Target, the aggregation promoting factor surface protein of Lactobacillus (possibly a single domain of it): MYLPQNEDLSLLFTALYTAHSGISNSQYRKYYGRLSASERAAKLWIAKRESGYNYHARNGKYYGRFQLDSSYLHGNYSVANQERTADRYVKGRYGSWAAAKRFWLAHNLY

Starting antibody Fv, heavy and light variable domains: VH: EVQLVESGGGLVQPKGSLKLSCAASGFTFSDYDMNWVRQAPGKGLEWVARIFDKPLSYVTYYADSVKDRFTISRDDSQSMLYLQMNNLKTEDTAMYYCVRDMFAYWGQGTSVTVSS VL: DIQMTQSPASLSASVGETVTITCRASGNIDYGLAWFQQKQGKSPQLLVYNADSLKDGVPSRFSGSGSGTQYSLKINSLQPEDFGSYYCQHEGSERTTFGGGTKLEIK

Computed backbone of the complex, before any changes:
């Protein structure tokens, strides 16, 4: 990708954050590609709202792509741990990513 | 430092009742779902009950072995978790542990013995 | 509910040996599996979560592996402090279940 010379790199990095940013193709297939279309869409919707897909976002005790309680990550901030912990949290608490999105829409958090 | 301290265990007769308590400190108690797990003497771990936080309306789940006899509850203002145990049976004899969501933090347990 | 079948029920090994404990789930649990160590008279301690991730502070001689319905905990170079009981746990639904446990005795 060619970067324009006059753009603010902070704004450019924000504009380049996508669902594939910071994750390998094989990891994306593992954590998103195996989901049904509706579950994948809900998971990505939450990731966008919580962090803009950013695996390094920090807000107090909340960390990463899904803004999980950092105590759930046990000092492991890797892509794999964030994805697996988010999946387990959502399934245990809401049953599905679609249900988590519905909760988010009603409460502006999940 | 996260701390969970159970109390209220003891000796009770079959068909009796007992209420266990768990005092939580070192974290914002109201942010976390809570569990009870038990362990009969010389036996393995058995999950007993879960209660969700306020945004999920404190919804509860129970193991089939205790459903309709045990009631899990919480008081967020006092940072307390409870287990009301009714119609107790000898097979309810166990160490009872208070466990925070995601199971990384356990109390030391309180012992319940159900015997005639 | 998912049933967890843990084996062996008991195991004896010498210091320095490598041991493996297994856990089989009655249905696919993905990476929703944890391992706990319980020393006699103590509360369980989380060792491994998400099937293969070590909790902070757990020695690297412990490792978890597996997928689908088959999971293992491996302890390399067994140390005297490693004896005790080990439990697997399925977590990833509103209910959770533990395996039957493995008692590890050091010769």
């Amino acid at each position: 990708m060619y970067l324009p010379q006059n753009e603010d790199l902070s704004l450019l990095f924000t504009a380049l954050y996508t669902a594939h940013s910071g994750i390998s193709n094989s990891q994306y297939r593992k954590y998103y590609g195996r989901l049904s279309a509706s579950e994948r869409a809900a998971k990505l919707w939450i990731a966008k709202r919580e962090s803009g897909y950013n695996y390094h976002a920090r807000n107090g005790k909340y960390y990463g792509r899904f803004q999980l309680d950092s105590s759930y990550l046990h000092g492991n901030y890797s892509v794999a741990n964030q994805e697996r912990t988010a999946d387990r949290y959502v399934k245990g608490r809401y049953g599905s990513w679609a249900a988590a999105k519905r909760f988010w829409l009603a409460h502006n958090l999940y | 430092e996260v701390q969970l301290v159970e109390s209220g265990g003891g000796l009770v007769q079959p068909k009796g009742s007992l209420k266990l308590s768990c005092a939580a400190s070192g974290f914002t108690f109201s942010d976390y779902d809570m569990n009870w797990v038990r362990q009969a003497p010389g036996k393995g771990l058995e999950w007993v009950a879960r209660i969700f936080d306020k945004p999920l309306s404190y919804v509860t789940y129970y193991a089939d072995s205790v459903k309709d006899r045990f009631t899990i509850s919480r008081d967020d203002s006092q940072s307390m978790l409870y287990l009301q145990m009714n119609n107790l049976k000898t097979e309810d004899t166990a160490m009872y542990y208070c466990v925070r969501d995601m199971f990384a933090y356990w109390g030391q347990g309180t012992s319940v013995t159900v015997s005639s | 509910d998912i049933q967890m079948t843990q084996s062996p029920a008991s195991l004896s090994a010498s210091v320095g040996e490598t041991v493996t404990i297994t856990c089989r789930a009655s249905g696919n649990i993905d990476y929703g599996l944890a391992w706990f160590q319980q020393k006699q008279g103590k509360s369980p301690q989380l060792l491994v979560y998400n099937a293969d991730s070590l909790k902070d502070g757990v020695p690297s001689r412990f490792s978890g592996s597996g997928s689908g319905t088959q999971y293992s905990l491996k302890i390399n170079s067994l140390q005297p402090e490693d004896f005790g009981s080990y439990y697997c746990q399925h977590e990833g639904s509103e209910r959770t279940t533990f395996g039957g446990g493995t008692k590890l005795e050091i010769k």

The site was largely helical and rich in basic and aromatic side chains. In the starting complex, the heavy chain met target Lys61, Asp69, Ser71 and Tyr72 through CDR-H1 and CDR-H3, and target Arg93, Tyr94 and Phe103 mainly through CDR-H2. The light chain lay along the target stretch from Asn81 to Lys91 and also reached target Tyr31, Leu73 and His74.

All structures and binding outcomes described here were computed predictions, and none was measured experimentally. Residues are numbered sequentially along each chain, without an antibody numbering scheme, and antibody residues are marked heavy or light. Each candidate was compared with the parent sequence, meaning the best design up to that point.

## Candidate 1

Heavy Asp53Arg/light Asn50Tyr was predicted to be severely damaging, and the starting sequence remained the parent. The complex could not be modelled reliably, so the new contacts were unknown. Heavy Asp53 had formed a salt bridge with target Arg93, while light Asn50 had hydrogen-bonded to target Asn81, Arg84, Thr85 and Arg88. Charge repulsion at the first position and crowding at the second were both plausible causes, but the pair could not separate them.

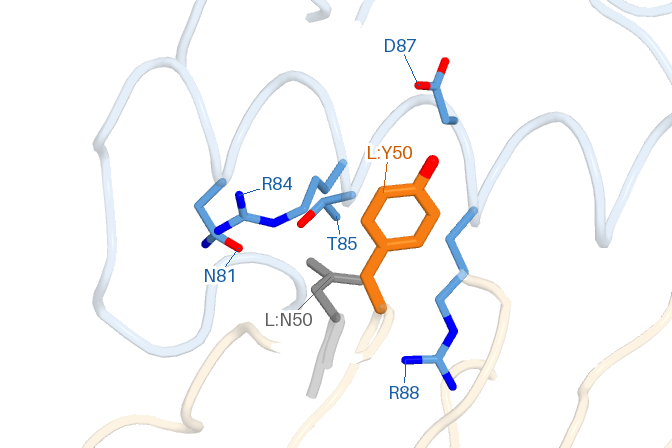
Light Asn50Tyr beside target Asn81, Arg84, Thr85, Asp87 and Arg88, with the old side chain in gray, the new one in orange and target residues in blue. These views use one predicted model apiece and draw its polar contacts as dashes; the text follows the consensus of the predictions, so the two can differ.

## Candidate 2

With light Glu94Arg, predicted affinity rose, and this candidate became the parent sequence. The glutamate in CDR-L3 had only grazed target Gly92, whereas the arginine hydrogen-bonded to the backbone of target Arg93. Its length and its ability to donate hydrogen bonds probably let it use a backbone carbonyl, even on this basic surface.

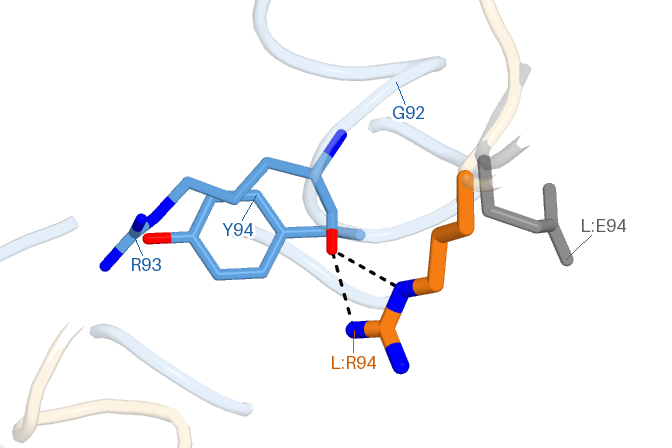
Light Glu94Arg near target Gly92, Arg93 and Tyr94.

## Candidate 3

Light Gly92Phe was predicted to be tolerated, without a gain, and was not kept. The glycine in CDR-L3 had made only marginal contact with target Arg88, Lys91 and Gly92. The phenylalanine rested against target Lys91, but light Asp30 lost its salt bridge to that lysine, so the two changes may have cancelled.

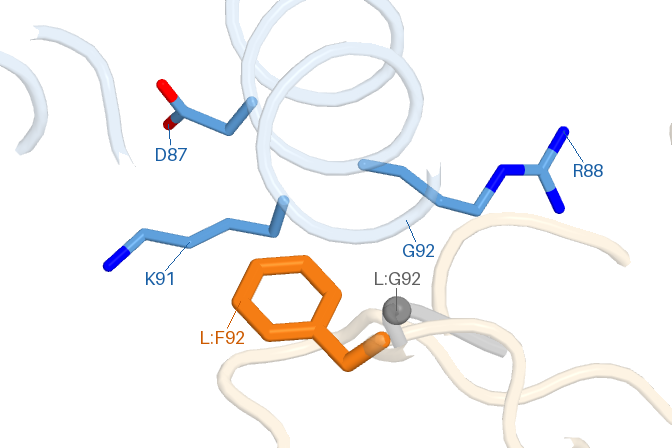
Light Gly92Phe with target Asp87, Arg88, Lys91 and Gly92.

## Candidate 4

Heavy Leu56Phe/light Tyr31Leu came out far behind in the prediction and was discarded. Heavy Phe56 kept the leucine's contacts with target Arg93, Tyr94 and Phe103. In CDR-L1, light Tyr31 had lain against target Tyr31 and Arg84, but the leucine merely brushed Arg84. The lost aromatic surface was the more visible explanation, although a poor fit of the larger heavy-chain residue could not be excluded.

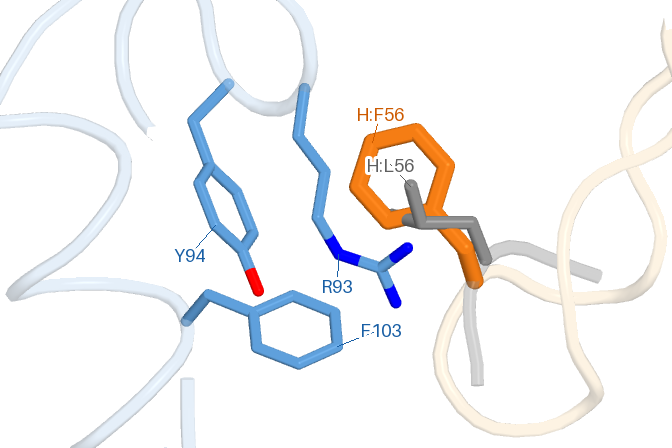
Heavy Leu56Phe against target Arg93, Tyr94 and Phe103.

## Candidate 5

Heavy Asp101Tyr/light Tyr31Trp was predicted to strengthen binding, and both edits passed into the parent sequence. In CDR-H3, heavy Tyr101 replaced the aspartate's hydrogen bond to target Tyr72 with packing against Tyr72 and Tyr89. Light Trp31 preserved the contacts with target Tyr31 and Arg84 and extended to Lys30.

Broad rings suit both aromatic neighbours and the long stems of lysine and arginine. The added packing apparently outweighed what light Tyr49 gave up, namely its hydrogen bond to the backbone of target Leu73 and its packing with Asn81. Neither edit could be credited alone.

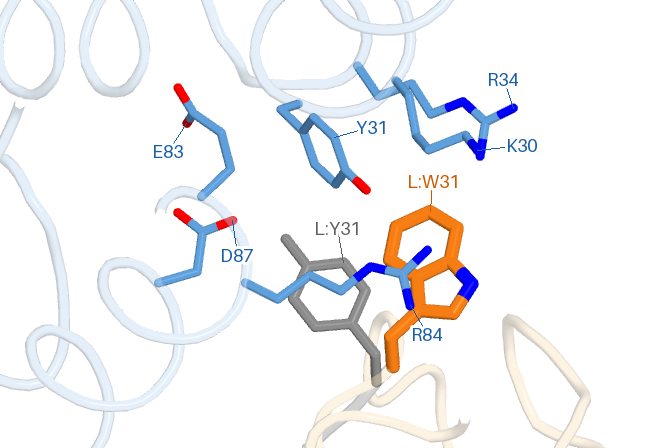
Light Tyr31Trp among target Lys30, Tyr31, Arg34, Glu83, Arg84 and Asp87.

## Candidate 6

Light Gly92Trp was predicted to improve binding and was carried forward. Where the glycine had scarcely reached target Lys91 and Gly92, the indole lay across Asp87, Arg88 and Lys91. Light Trp31 also gained packing and a hydrogen bond with target Asp87, while heavy Leu56 lost contact with target Tyr94. The wider coverage of the helix may explain the difference from phenylalanine, although that edit had been made before light Trp31 was present.

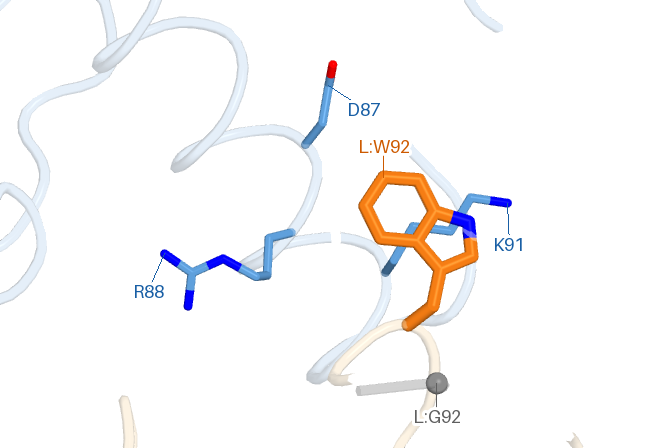
Light Gly92Trp alongside target Asp87, Arg88 and Lys91.

## Candidate 7

Predicted affinity was essentially unchanged by light Ser53Pro, and the parent sequence was retained. The serine in CDR-L2 had been in slight contact with target Asn76. The proline also approached target Asn81 and Arg84, but just as loosely, consistent with a position at the rim of the interface.

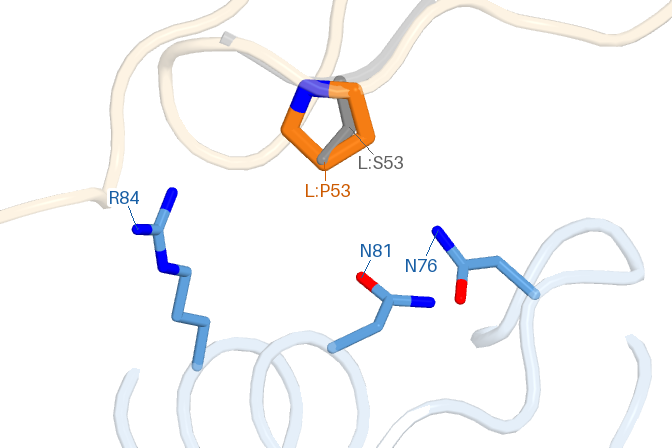
Light Ser53Pro near target Asn76, Asn81 and Arg84.

## Candidate 8

Heavy Tyr32Trp came out level in the prediction and was not adopted. The tyrosine in CDR-H1 had hydrogen-bonded to target Lys61 and Asp69 and lain against Asp69 and Tyr72. The tryptophan gave up those bonds and sat against target Ser71 and Tyr72, while heavy Arg100 lost its hydrogen bond to Ser71. The larger ring may have made up for the missing polar contacts.

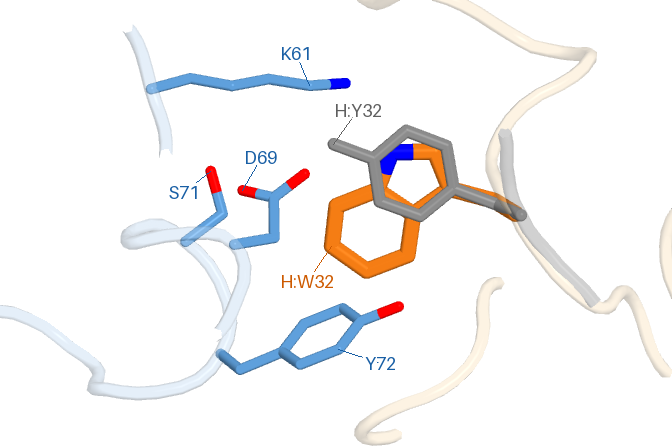
Heavy Tyr32Trp with target Lys61, Asp69, Ser71 and Tyr72.

## Candidate 9

Heavy Tyr32Asn/light Ser93Phe was predicted to impair binding severely and was dropped. The short asparagine lost the tyrosine's contacts with target Lys61 and Asp69 and hardly reached Tyr72. Light Ser93 had only skimmed target Lys91 and Gly92, whereas the phenylalanine pressed against Tyr94 and Gly95. Light Glu91 also stopped packing against target Arg88.

Together with the tolerated tryptophan, this suggested that heavy position 32 needed a ring against target Tyr72. The bulky light-chain residue could nevertheless have contributed to the loss.

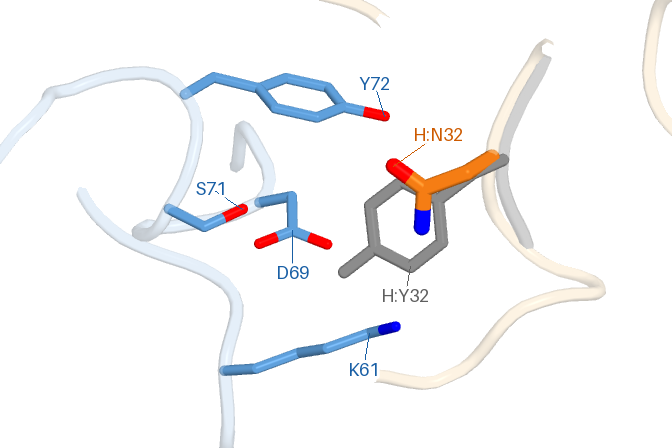
Heavy Tyr32Asn opposite target Lys61, Asp69, Ser71 and Tyr72.

## Candidate 10

Heavy Met102Glu was predicted to be neutral, leaving the parent sequence in place. The methionine in CDR-H3 had contacted target Tyr72 and Arg88, and the glutamate contacted Tyr72 and His74 instead. The new acid formed no salt bridge with target Arg88, and light Glu91 lost its own. The contacts did not explain why this carried no evident cost.

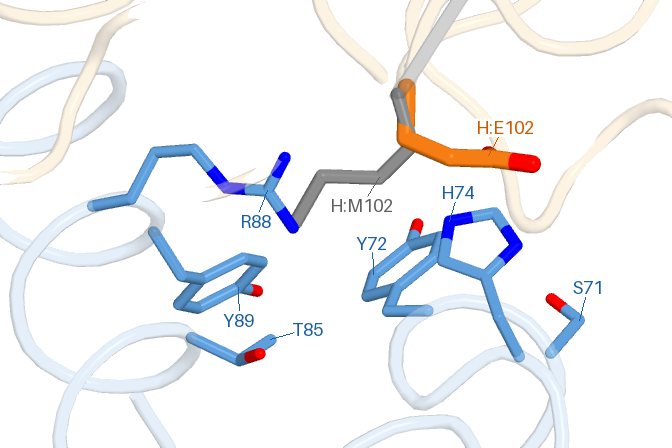
Heavy Met102Glu among target Ser71, Tyr72, His74, Thr85, Arg88 and Tyr89.

## Candidate 11

The prediction for heavy Phe52Leu was about the same as for the parent sequence, which was kept. The phenylalanine in CDR-H2 had lain against target Arg93, which the leucine only just reached, and light Arg94 lost its backbone hydrogen bond to that residue. Compensation may have come from elsewhere in the chain: heavy Arg50 bonded to the backbone of target Gly92, heavy Leu56 regained target Tyr94, and heavy Tyr101 met target Arg93.

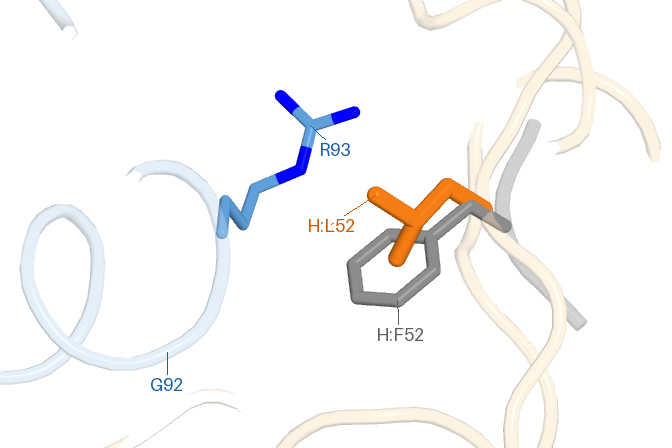
Heavy Phe52Leu beside target Gly92 and Arg93.

## Candidate 12

Light Trp92Glu was predicted to be tolerated but brought no advantage, so the tryptophan stayed. The glutamate gave up the ring's contacts with target Asp87 and Arg88. It still lay against target Lys91, however, and added a salt bridge to it and a backbone-to-backbone hydrogen bond with target Gly92. Light Asn50 lost its backbone bond to target Arg84. Charge pairing thus seemed able to stand in for broad packing here, whereas the phenylalanine had supplied neither.

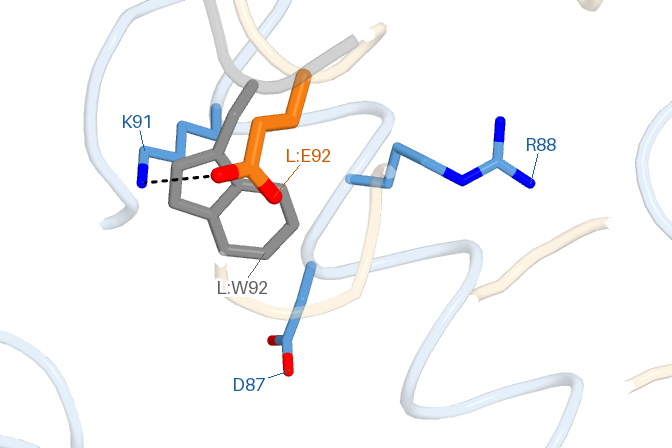
Light Trp92Glu with target Asp87, Arg88 and Lys91.

## Candidate 13

Predicted affinity fell with light Glu91Phe, and the edit was rejected. Both side chains lay against target Arg88, but only the glutamate could form a salt bridge. Heavy Tyr101 also lost contact with target Tyr72. New contacts from heavy Arg50 to target Gly92, heavy Met102 to target Tyr89 and light Arg94 to target Arg93 did not make up the difference.

An acid seemed to suit this CDR-L3 position better than a ring. The bridge was probably only part of the reason, since candidate 10 had lost it without penalty while keeping an acid here.

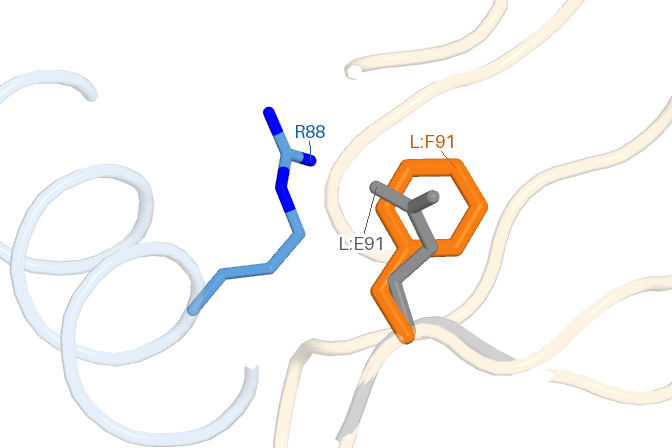
Light Glu91Phe against target Arg88.

## Candidate 14

Heavy Asp31Glu/light Ser93Glu left predicted binding much as it was, and neither edit was retained. The longer acid in CDR-H1 preserved the salt bridge with target Lys61. Light Glu93, like the serine, stayed at the fringe of target Lys91 and Gly92, so its charge found no partner.

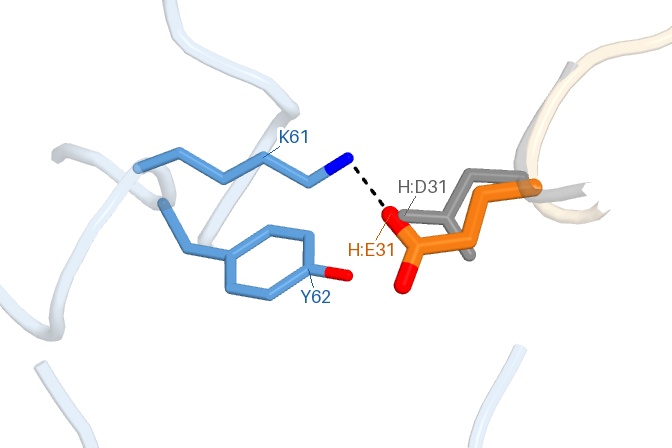
Heavy Asp31Glu near target Lys61 and Tyr62.

## Candidate 15

Light Gly32Arg was predicted to weaken binding greatly and was not carried forward. The glycine in CDR-L1 had made minimal contact with target Arg88. The arginine pushed against Arg88 and Lys91, placing its positive charge close to that of the lysine.

Light Trp31 lost its hydrogen bond to target Asp87, light Trp92 its packing with the same residue, and light Asn50 its hydrogen bond to target Arg88. Repulsion and crowding probably both contributed, outweighing new contacts from light Tyr49 to target Asn76 and from light Arg94 to target Arg93.

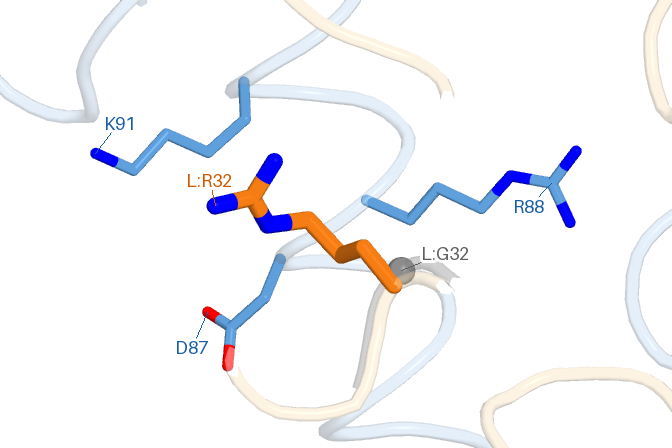
Light Gly32Arg facing target Asp87, Arg88 and Lys91.

## Candidate 16

Light Asn50Ser finished even with the parent sequence in the prediction and was set aside. The serine in CDR-L2 kept the packing and backbone hydrogen bond with target Arg84, as well as the hydrogen bond to Arg88. The bonds to target Asn81 and Thr85 disappeared, as did the packing of light Glu91 against target Arg88. A small polar residue that still engaged the arginines appeared sufficient.

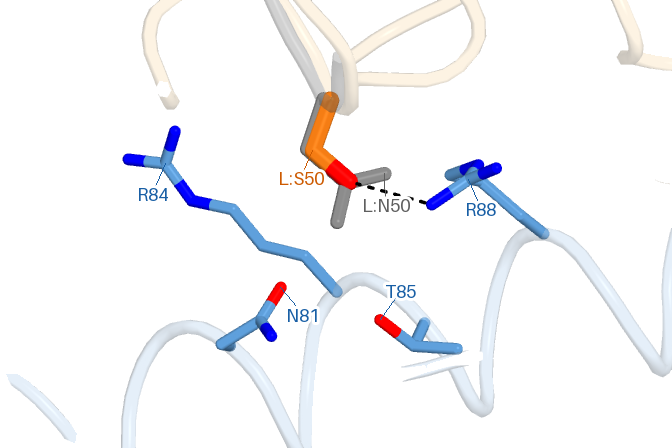
Light Asn50Ser with target Asn81, Arg84, Thr85 and Arg88.

## Candidate 17

Heavy Tyr101Val made no appreciable difference to predicted affinity, and the tyrosine was retained. Both residues lay against target Tyr72, while neighbouring heavy Met102 shifted from target Arg88 to Tyr89. A nonpolar contact therefore seemed to serve here without a ring.

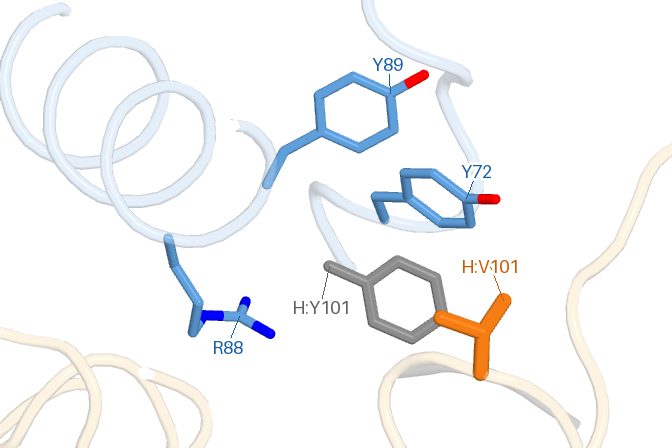
Heavy Tyr101Val near target Tyr72, Arg88 and Tyr89.

## The final design

Candidate 6 was the best overall, combining heavy Asp101Tyr with light Tyr31Trp/Gly92Trp/Glu94Arg. It came out far ahead of the starting antibody in the prediction, and its interface was modelled with confidence.

Final sequence: VH: EVQLVESGGGLVQPKGSLKLSCAASGFTFSDYDMNWVRQAPGKGLEWVARIFDKPLSYVTYYADSVKDRFTISRDDSQSMLYLQMNNLKTEDTAMYYCVRYMFAYWGQGTSVTVSS VL: DIQMTQSPASLSASVGETVTITCRASGNIDWGLAWFQQKQGKSPQLLVYNADSLKDGVPSRFSGSGSGTQYSLKINSLQPEDFGSYYCQHEWSRRTTFGGGTKLEIK

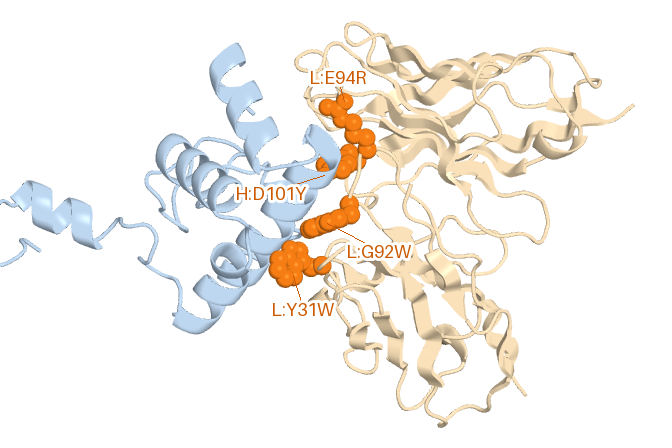
The whole final complex, with the target in pale blue, the antibody in pale orange and the side chains that differ from the start as orange spheres.

## What the predictions favored

On the light chain, the predictions favored broad coverage of the target helix bearing Arg84, Asp87, Arg88 and Lys91. Tryptophan at light 92 supplied this, with glutamate a comparable alternative. Tryptophan at light 31 also reached target Lys30 and Tyr31, though it was introduced only as part of a pair. Around these, the preferred residues were an acid at light 91 facing target Arg88, a small polar residue at light 50, glycine at light 32, and arginine at light 94 within reach of the target backbone.

On the heavy chain, target Tyr72 appeared best served by an aromatic residue at position 32 and a nonpolar contact from position 101, while position 102 accepted methionine or glutamate. The final design also kept salt bridges from heavy Asp31 to target Lys61, heavy Asp33 and Asp53 to target Arg93, light Asp52 to target Arg84 and light Asp30 to target Arg34, although their individual contributions were not established.

The clearest things to avoid were a bulky positive residue at light 32 and a ring in place of the acid at light 91. Paired edits also cautioned, less conclusively, against shrinking the aromatics at light 31 or heavy 32, reversing the charge at heavy 53, or adding bulk at light 50, light 93 or heavy 56. Positive charge was favored where it could bond to the target backbone and disfavored where it crowded the target's basic side chains.